# Editing a minibinder against a bacterial flavodoxin domain-containing protein

Target sequence: MKGAIFFSGKYGSTEQYANWIGEATGLPVFSINNPNADPSEFDYLILGSSIIYFKLSIRKWAEVNLSKLNGRSKILFSVSGAGPSDKLERWVAKSFPTVLLSQMDHVALAGRLDHSKVNWLIKLSLWIGSLFNPDPLASKEERYGFDHVDKDSIKPIIERIGQLMHDVVPVKN

Starting binder: LNFSEMFEDADLDDEYEEELAIAMFDELVKALNASPEVRQELLESFVRLRQDPTPENEAEFMRLIEKYKAQQ

Folding the sequences together gives this model.
């Protein structure tokens, strides 16, 4: 079976995770902004997405490319400050049509916010959040950033890719 | 209101910046329980900041937020 990694969210932790998975598996890695990358050329897909304000950043690309994605096994990894939770699964569910959700195997990964590198609007949004967030740890993370990126967290994704590769059936002419 | 959970440090394209700006402003108005008059004052300051992101315009928007938060 032929697979590829498509990710949304350049220059951050989502891209870093996508590249680590690509190195470990030998799968090609594409940004969704690459006009020459066609997901329909592949039998299974690894989709990587930032979460930005309750929504997965890959969602619009997935909607536009629905016909090319539908029917392919998908592993989705999300990257955010959130850990695995029912709340995060609701964000994922709101980002995709039901048909794609039914074909996705979701893994939540922890991300990074480096205040020296993020867009000014994200910094402002985080400052606003820190004013209204009663949790002192979360308020501190909103003010000063955080780095929870962990290379070992990709291991479950690597294992699931290996399982997809073992399910290959020879194609007859 | 836990905004740190909602982000990571990926780059934003222009289309997504517009969506984020709208969403952030709407959540701010809800968090302040802002009257229509307060909402309008915040909006005018935010539009000035978006059009011209100087430290002065940022500080004015932040000052308005702190002012109206203190009145809750």
């Amino acid at each position: 079976m032929k697979g590829a990694i498509f990710f949304s969210g350049k220059y951050g932790s989502t891209e870093q995770y996508a590249n680590w998975i690509g190195e470990a598996t030998g799968l090609p890695v594409f940004s969704i902004n690459n006009p020459n990358a066609d997901p329909s050329e592949f039998d299974y897909l690894i989709l990587g997405s930032s979460i930005i304000y309750f929504k997965l950043s890959i969602r619009k690309w997935a909607e536009v490319n629905l016909s090319k994605l539908n029917g392919r096994s998908k592993i989705l990894f999300s990257v955010s400050g959130a850990g695995p939770s029912d709340k995060l699964e609701r964000w994922v569910a709101k980002s995709f049509p039901t048909v794609l959700l039914s074909q996705m195997d979701h893994v939540a990964l922890a991300g990074r916010l480096d205040h020296s590198k993020v867009n000014w609007l994200i910094k402002l949004s985080l400052w606003i959040g820190s004013l209204f967030n009663p949790d002192p740890l979360a308020s501190k993370e909103e003010r000063y950033g955080f780095d929870h990126v962990d290379k070992d967290s990709i291991k479950p994704i690597i294992e699931r890719i290996g399982q997809l590769m073992h399910d290959v059936v020879p194609v007859k002419n | 209101l836990n905004f740190s959970e909602m982000f990571e440090d990926a780059d934003l394209d222009d289309e997504y910046e517009e969506e984020l700006a709208i969403a952030m402003f709407d959540e701010l108005v809800k968090a302040l329980n802002a009257s229509p008059e307060v909402r309008q004052e915040l909006l005018e300051s935010f539009v000035r900041l978006r059009q011209d992101p100087t430290p002065e315009n940022e500080a004015e928007f932040m000052r308005l937020i702190e002012k109206y938060k203190a009145q809750q």

All structures here are modeled, so every effect on binding is a prediction, not a measurement.

## Round 1: p.Tyr16Asp and p.Ala23Gly

In the binder's first helix, Tyr16 rests against target Ile52 and Ser57, and Ala23 against target Tyr53. What happens when both shrink and one gains a charge?

Result: The pair is computed to be favorable and becomes the current lead. Asp16 forms salt bridges with target Arg59 and Lys60, while the Gly23 backbone hydrogen-bonds to target Tyr53. An acid plausibly suits this basic patch, though neither edit is tested alone.

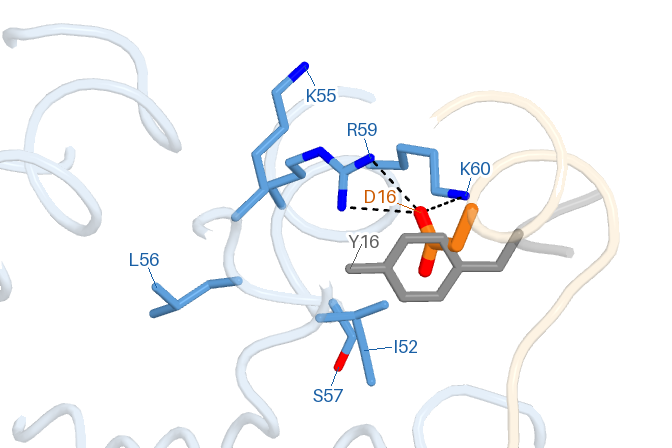
p.Tyr16Asp near target Ile52, Arg59 and Lys60, with the old side chain gray, the new one orange and target residues blue. Throughout, dashed lines are the polar contacts of just the one model drawn; the description keeps to bonds found in a majority of the models.

## Round 2: p.Glu66Leu

Glu66, in the binder's third helix, lies against target Trp127. How does a hydrophobic replacement fare?

Result: The edit is computed to be neutral and is set aside. Leu66 keeps that contact and adds target Leu131, but the extra nonpolar contact apparently counts for little.

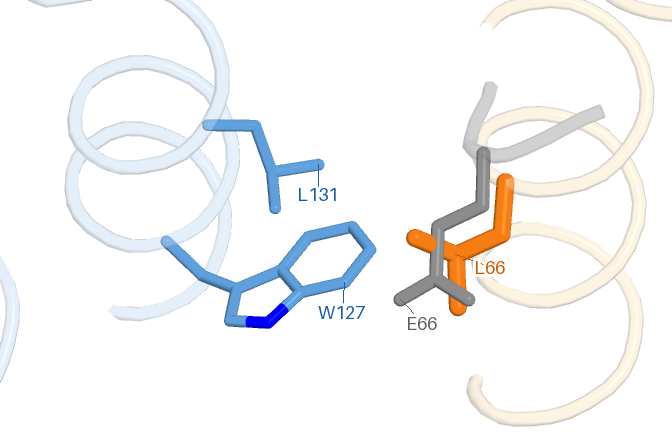
p.Glu66Leu beside target Trp127 and Leu131.

## Round 3: p.Met6Gln

Binder loop residue Met6 touches target Tyr53, Phe54 and Trp91, and shares a backbone hydrogen bond with Tyr53. What does a polar amide do here?

Result: The computed effect is neutral, so Met6 stays. Gln6 preserves all these contacts, probably because its reach resembles methionine's.

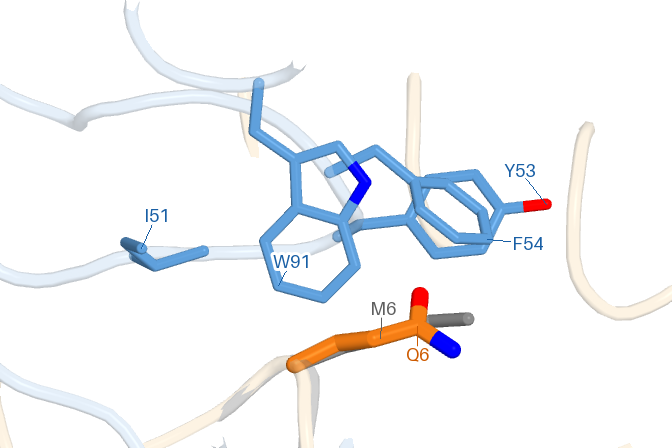
p.Met6Gln among target Tyr53, Phe54 and Trp91.

## Round 4: p.Ser4His and p.Gly23Asn

Ser4, in the binder's loop, contacts target Glu142, and the Gly23 backbone bonds to target Tyr53. What follows from enlarging both?

Result: Together they are computed to be neutral, and neither is kept. His4 hydrogen-bonds to target Glu142 and reaches Ala138, Glu141 and Phe146. Asn23 leans on target Tyr53 without the backbone bond, so gains and losses may cancel.

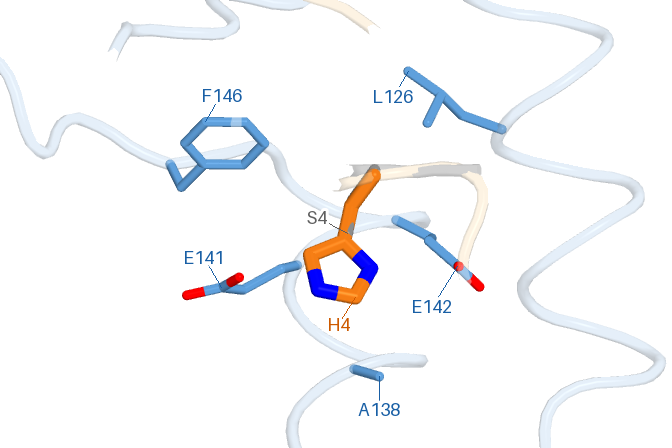
p.Ser4His near target Ala138, Glu141, Glu142 and Phe146.

## Round 5: p.Met24Val and p.Ile65Glu

Met24, in the binder's first helix, meets target Ser125 and Ile128; Ile65, in its third, meets target Trp127 and Ile128. How do a shorter side chain and an acid compare?

Result: This combination is computed to be strongly unfavorable and is dropped. Val24 touches target Tyr53 and Ser125 but loses Ile128, while Glu65 puts a charge against target Trp127 and Ile128. Either could disrupt this hydrophobic patch.

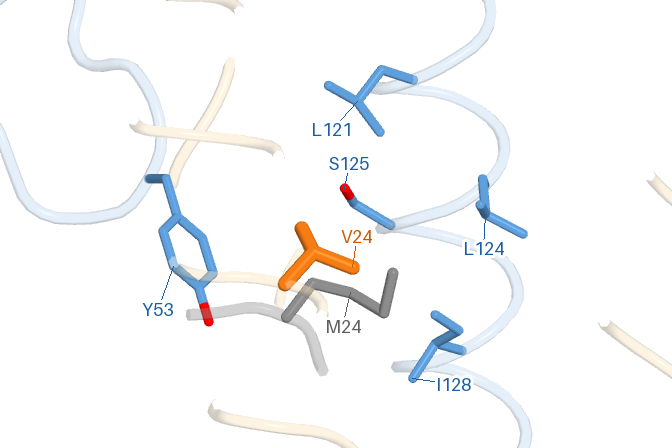
p.Met24Val near target Tyr53, Ser125 and Ile128.

## Round 6: p.Ala10Ser and p.Gly23Val

Binder loop residue Ala10 touches target Gly9, and binder Gly23 has its backbone bond to target Tyr53. What comes of adding a hydroxyl and a branched side chain?

Result: The current lead stands, as the pair is computed to be neutral. Ser10 hydrogen-bonds to target Thr14 and the Gly9 backbone, and Val23 contacts target Tyr53. Binder Glu8 loses its bond to target Ser50, perhaps offsetting the additions.

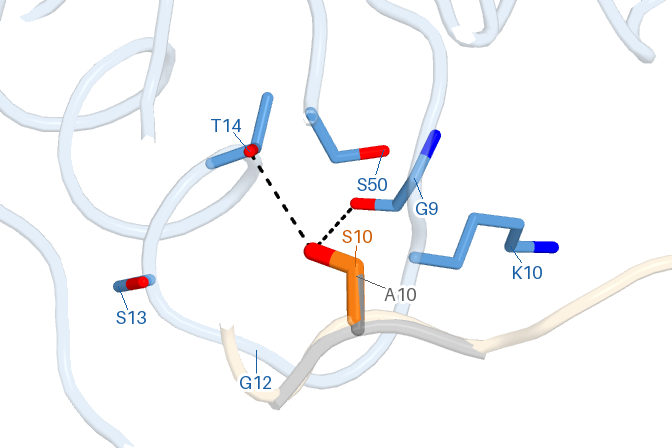
p.Ala10Ser beside target Gly9 and Thr14.

## Round 7: p.Phe7Arg and p.Glu66Phe

Phe7, in the binder's loop, nestles among target Ile52, Tyr53, Leu113 and Ile122, with a backbone bond to Gly81. Binder Glu66 contacts target Trp127. What do these replacements bring?

Result: The edits are computed to be unfavorable and are discarded. Arg7 only grazes target Ser80, Gly81 and Phe146, while Phe66 stays on target Trp127. A long, charged side chain may fit poorly at position 7, but its effect is not isolated.

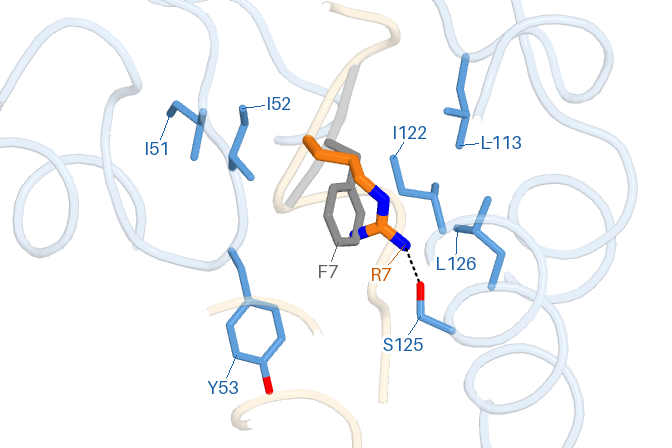
p.Phe7Arg with target Ile52, Tyr53, Leu113 and Ile122.

## Round 8: p.Glu15Gln and p.Leu32Glu

In the binder's first helix, Glu15 forms a salt bridge with target Lys60, and Leu32 touches target Phe132. What if one loses a charge and the other gains one?

Result: The exchange is computed to be unfavorable, leaving the current lead in place. Gln15 touches target Lys60 without a salt bridge, and Glu32 has no stable partner. Either loss could be responsible.

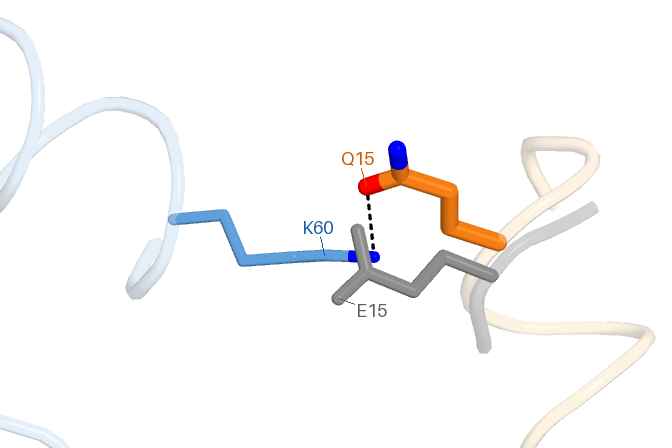
p.Glu15Gln beside target Lys60.

## Round 9: p.Glu5Asp and p.Ile65Met

Binder loop residue Glu5 lies along target Gly81 and Ala82, bonding to the Ala82 backbone and pairing with Lys87. Binder Ile65 contacts target Trp127 and Ile128. How do two conservative edits fare?

Result: They are computed to be unfavorable and are not retained. Asp5 keeps the salt bridge, but its backbone bond moves to target Ser80. Met65 trades target Ile128 for Leu131. Shape may matter even when chemistry is preserved, at either position.

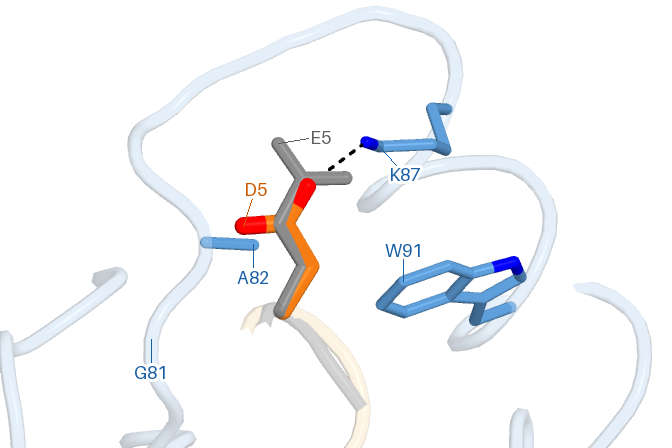
p.Glu5Asp near target Gly81, Ala82 and Lys87.

## Round 10: p.Leu20Tyr

Leu20, in the binder's first helix, sits against target Tyr53, Leu121 and Ile122. What does a larger, aromatic residue do?

Result: Tyrosine is computed to be unfavorable, so Leu20 remains. Tyr20 keeps those partners and hydrogen-bonds to target Ser125, but binder Phe3, Leu12 and Asp13 each lose a contact. The ring may crowd the interface.

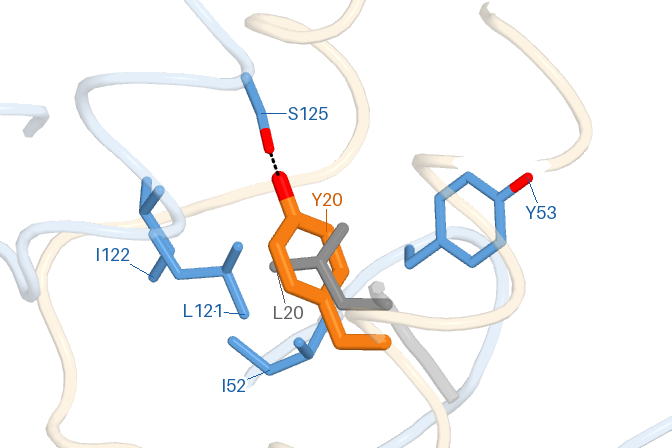
p.Leu20Tyr among target Tyr53, Leu121, Ile122 and Ser125.

## Round 11: p.Glu8Gly

Binder loop residue Glu8 hydrogen-bonds to target Ser13, Thr14 and Ser50 and touches Val79. What happens without its side chain?

Result: Removal is computed to be neutral and is not adopted. Gly8 makes a backbone bond with target Ile51, and binder Asp9 gains a bond to target Ser13. Glutamate's bonds may only just repay the cost of shedding water from its charge.

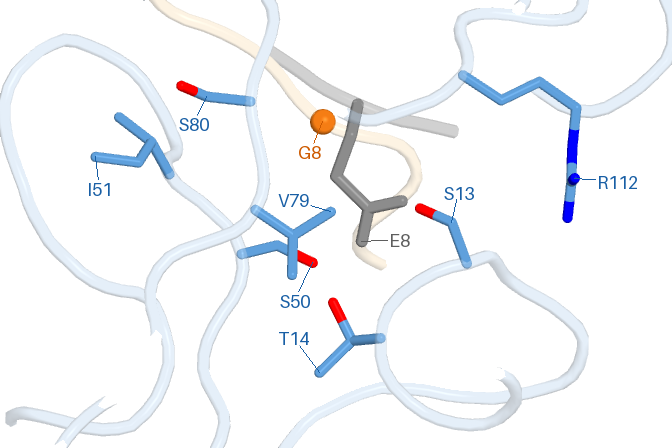
p.Glu8Gly near target Ser13, Thr14, Ser50 and Ile51.

## Round 12: p.Glu19Asp

Glu19, in the binder's first helix, forms salt bridges with target Lys55 and Arg59. Does the acid's length matter?

Result: Shortening is computed to be neutral, and Glu19 stays. Asp19 pairs only with target Lys55. The lost bridge may be dispensable because binder Asp16 already engages target Arg59.

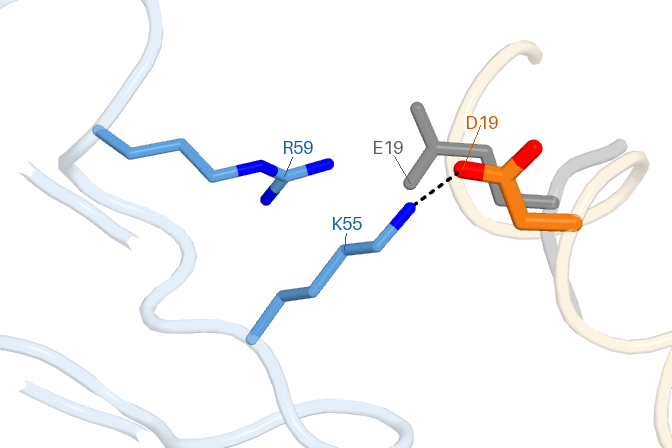
p.Glu19Asp beside target Lys55 and Arg59.

## Round 13: p.Phe7Ser

Binder Phe7 contacts target Ile52, Tyr53, Leu113 and Ile122. How does a small polar residue compare?

Result: Serine is computed to be neutral and is not carried forward. Ser7 touches target Phe146 and hydrogen-bonds to the Ser80 and Gly81 backbones, which may compensate for the missing ring. Losing the ring is therefore unlikely to explain round 7 by itself.

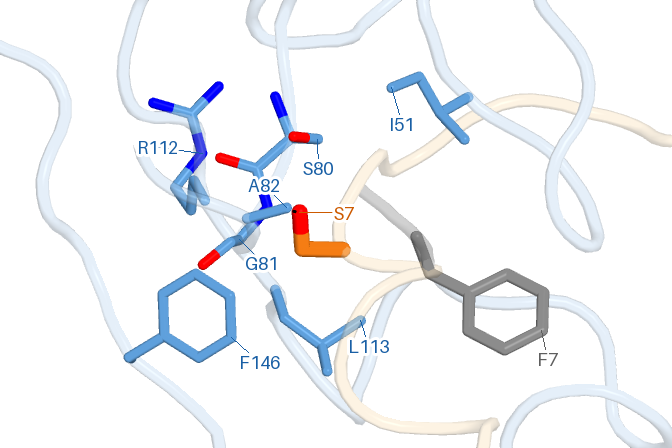
p.Phe7Ser near target Ser80, Gly81 and Phe146.

## Round 14: p.Glu8Val

Binder Glu8 still bonds to target Ser13, Thr14 and Ser50 and contacts Val79. What does a compact hydrophobic side chain do?

Result: Valine is computed to be favorable, and this design becomes the current lead. Val8 fits against target Val79, Ser80, Gly111, Arg112 and Phe146. Since glycine is neutral, the gain probably reflects this packing more than the removal of charge.

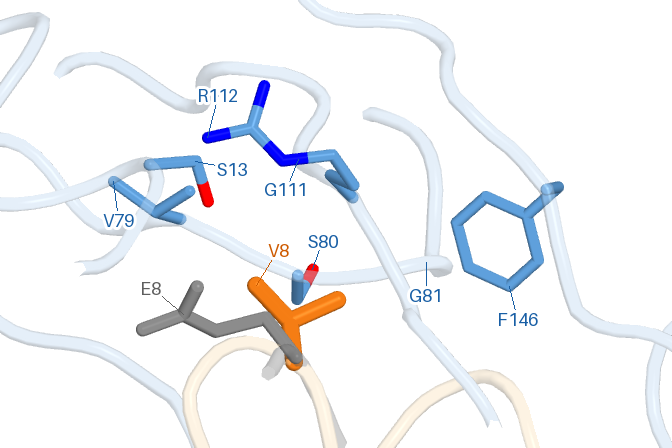
p.Glu8Val among target Val79, Ser80, Gly111, Arg112 and Phe146.

## Round 15: p.Leu28Trp

Leu28, in the binder's first helix, rests on target Ile128 and Phe132. What follows from a much larger side chain?

Result: The effect is computed to be strongly unfavorable, so Leu28 is retained. Trp28 adds target Ser125 and Gly129, but binder Phe3 loses target Ser125, and binder Met6 loses target Ile51 and Trp91. The bulky ring likely displaces the binder's loop.

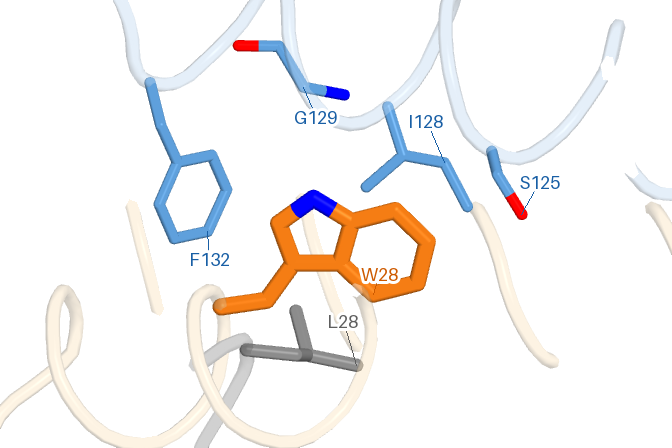
p.Leu28Trp against target Ser125, Ile128, Gly129 and Phe132.

## What this target wants from a binder

The best design carries p.Glu8Val, p.Tyr16Asp and p.Ala23Gly. It is computed to be far more favorable than the start, with a confidently predicted interface.

Final binder: LNFSEMFVDADLDDEDEEELAIGMFDELVKALNASPEVRQELLESFVRLRQDPTPENEAEFMRLIEKYKAQQ

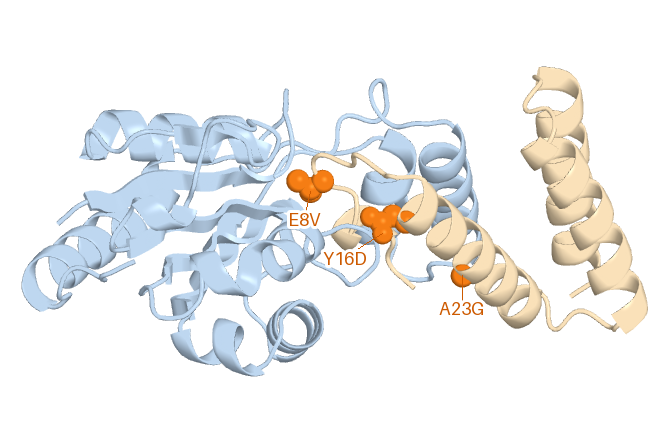
The final complex, with the target pale blue, the binder pale orange and side chains that differ from the start as orange spheres.

In the binder's loop, the predictions favor a compact hydrophobic residue at position 8, against target Val79 and Phe146. Binder Phe3 covers target Leu126, Glu5 pairs with target Lys87, and Met6 meets the aromatic cluster around target Phe54. Position 6 tolerates glutamine, and position 7 serine.

Facing target Lys55, Arg59 and Lys60, the predictions favor acids, supplied by binder Asp13, Glu15, Asp16 and Glu19. Either acid serves at position 19.

Along the target helix from Trp120 to Phe132, they favor keeping the binder's nonpolar Leu20, Met24, Leu28, Leu32 and Ile65. Avoid large aromatics at 20 and 28, despite their added contacts. On the weaker evidence of paired edits, be wary of charge at 32 or 65, arginine at 7, neutralizing 15, shortening 5 or 24, and replacing Ile65 even with methionine.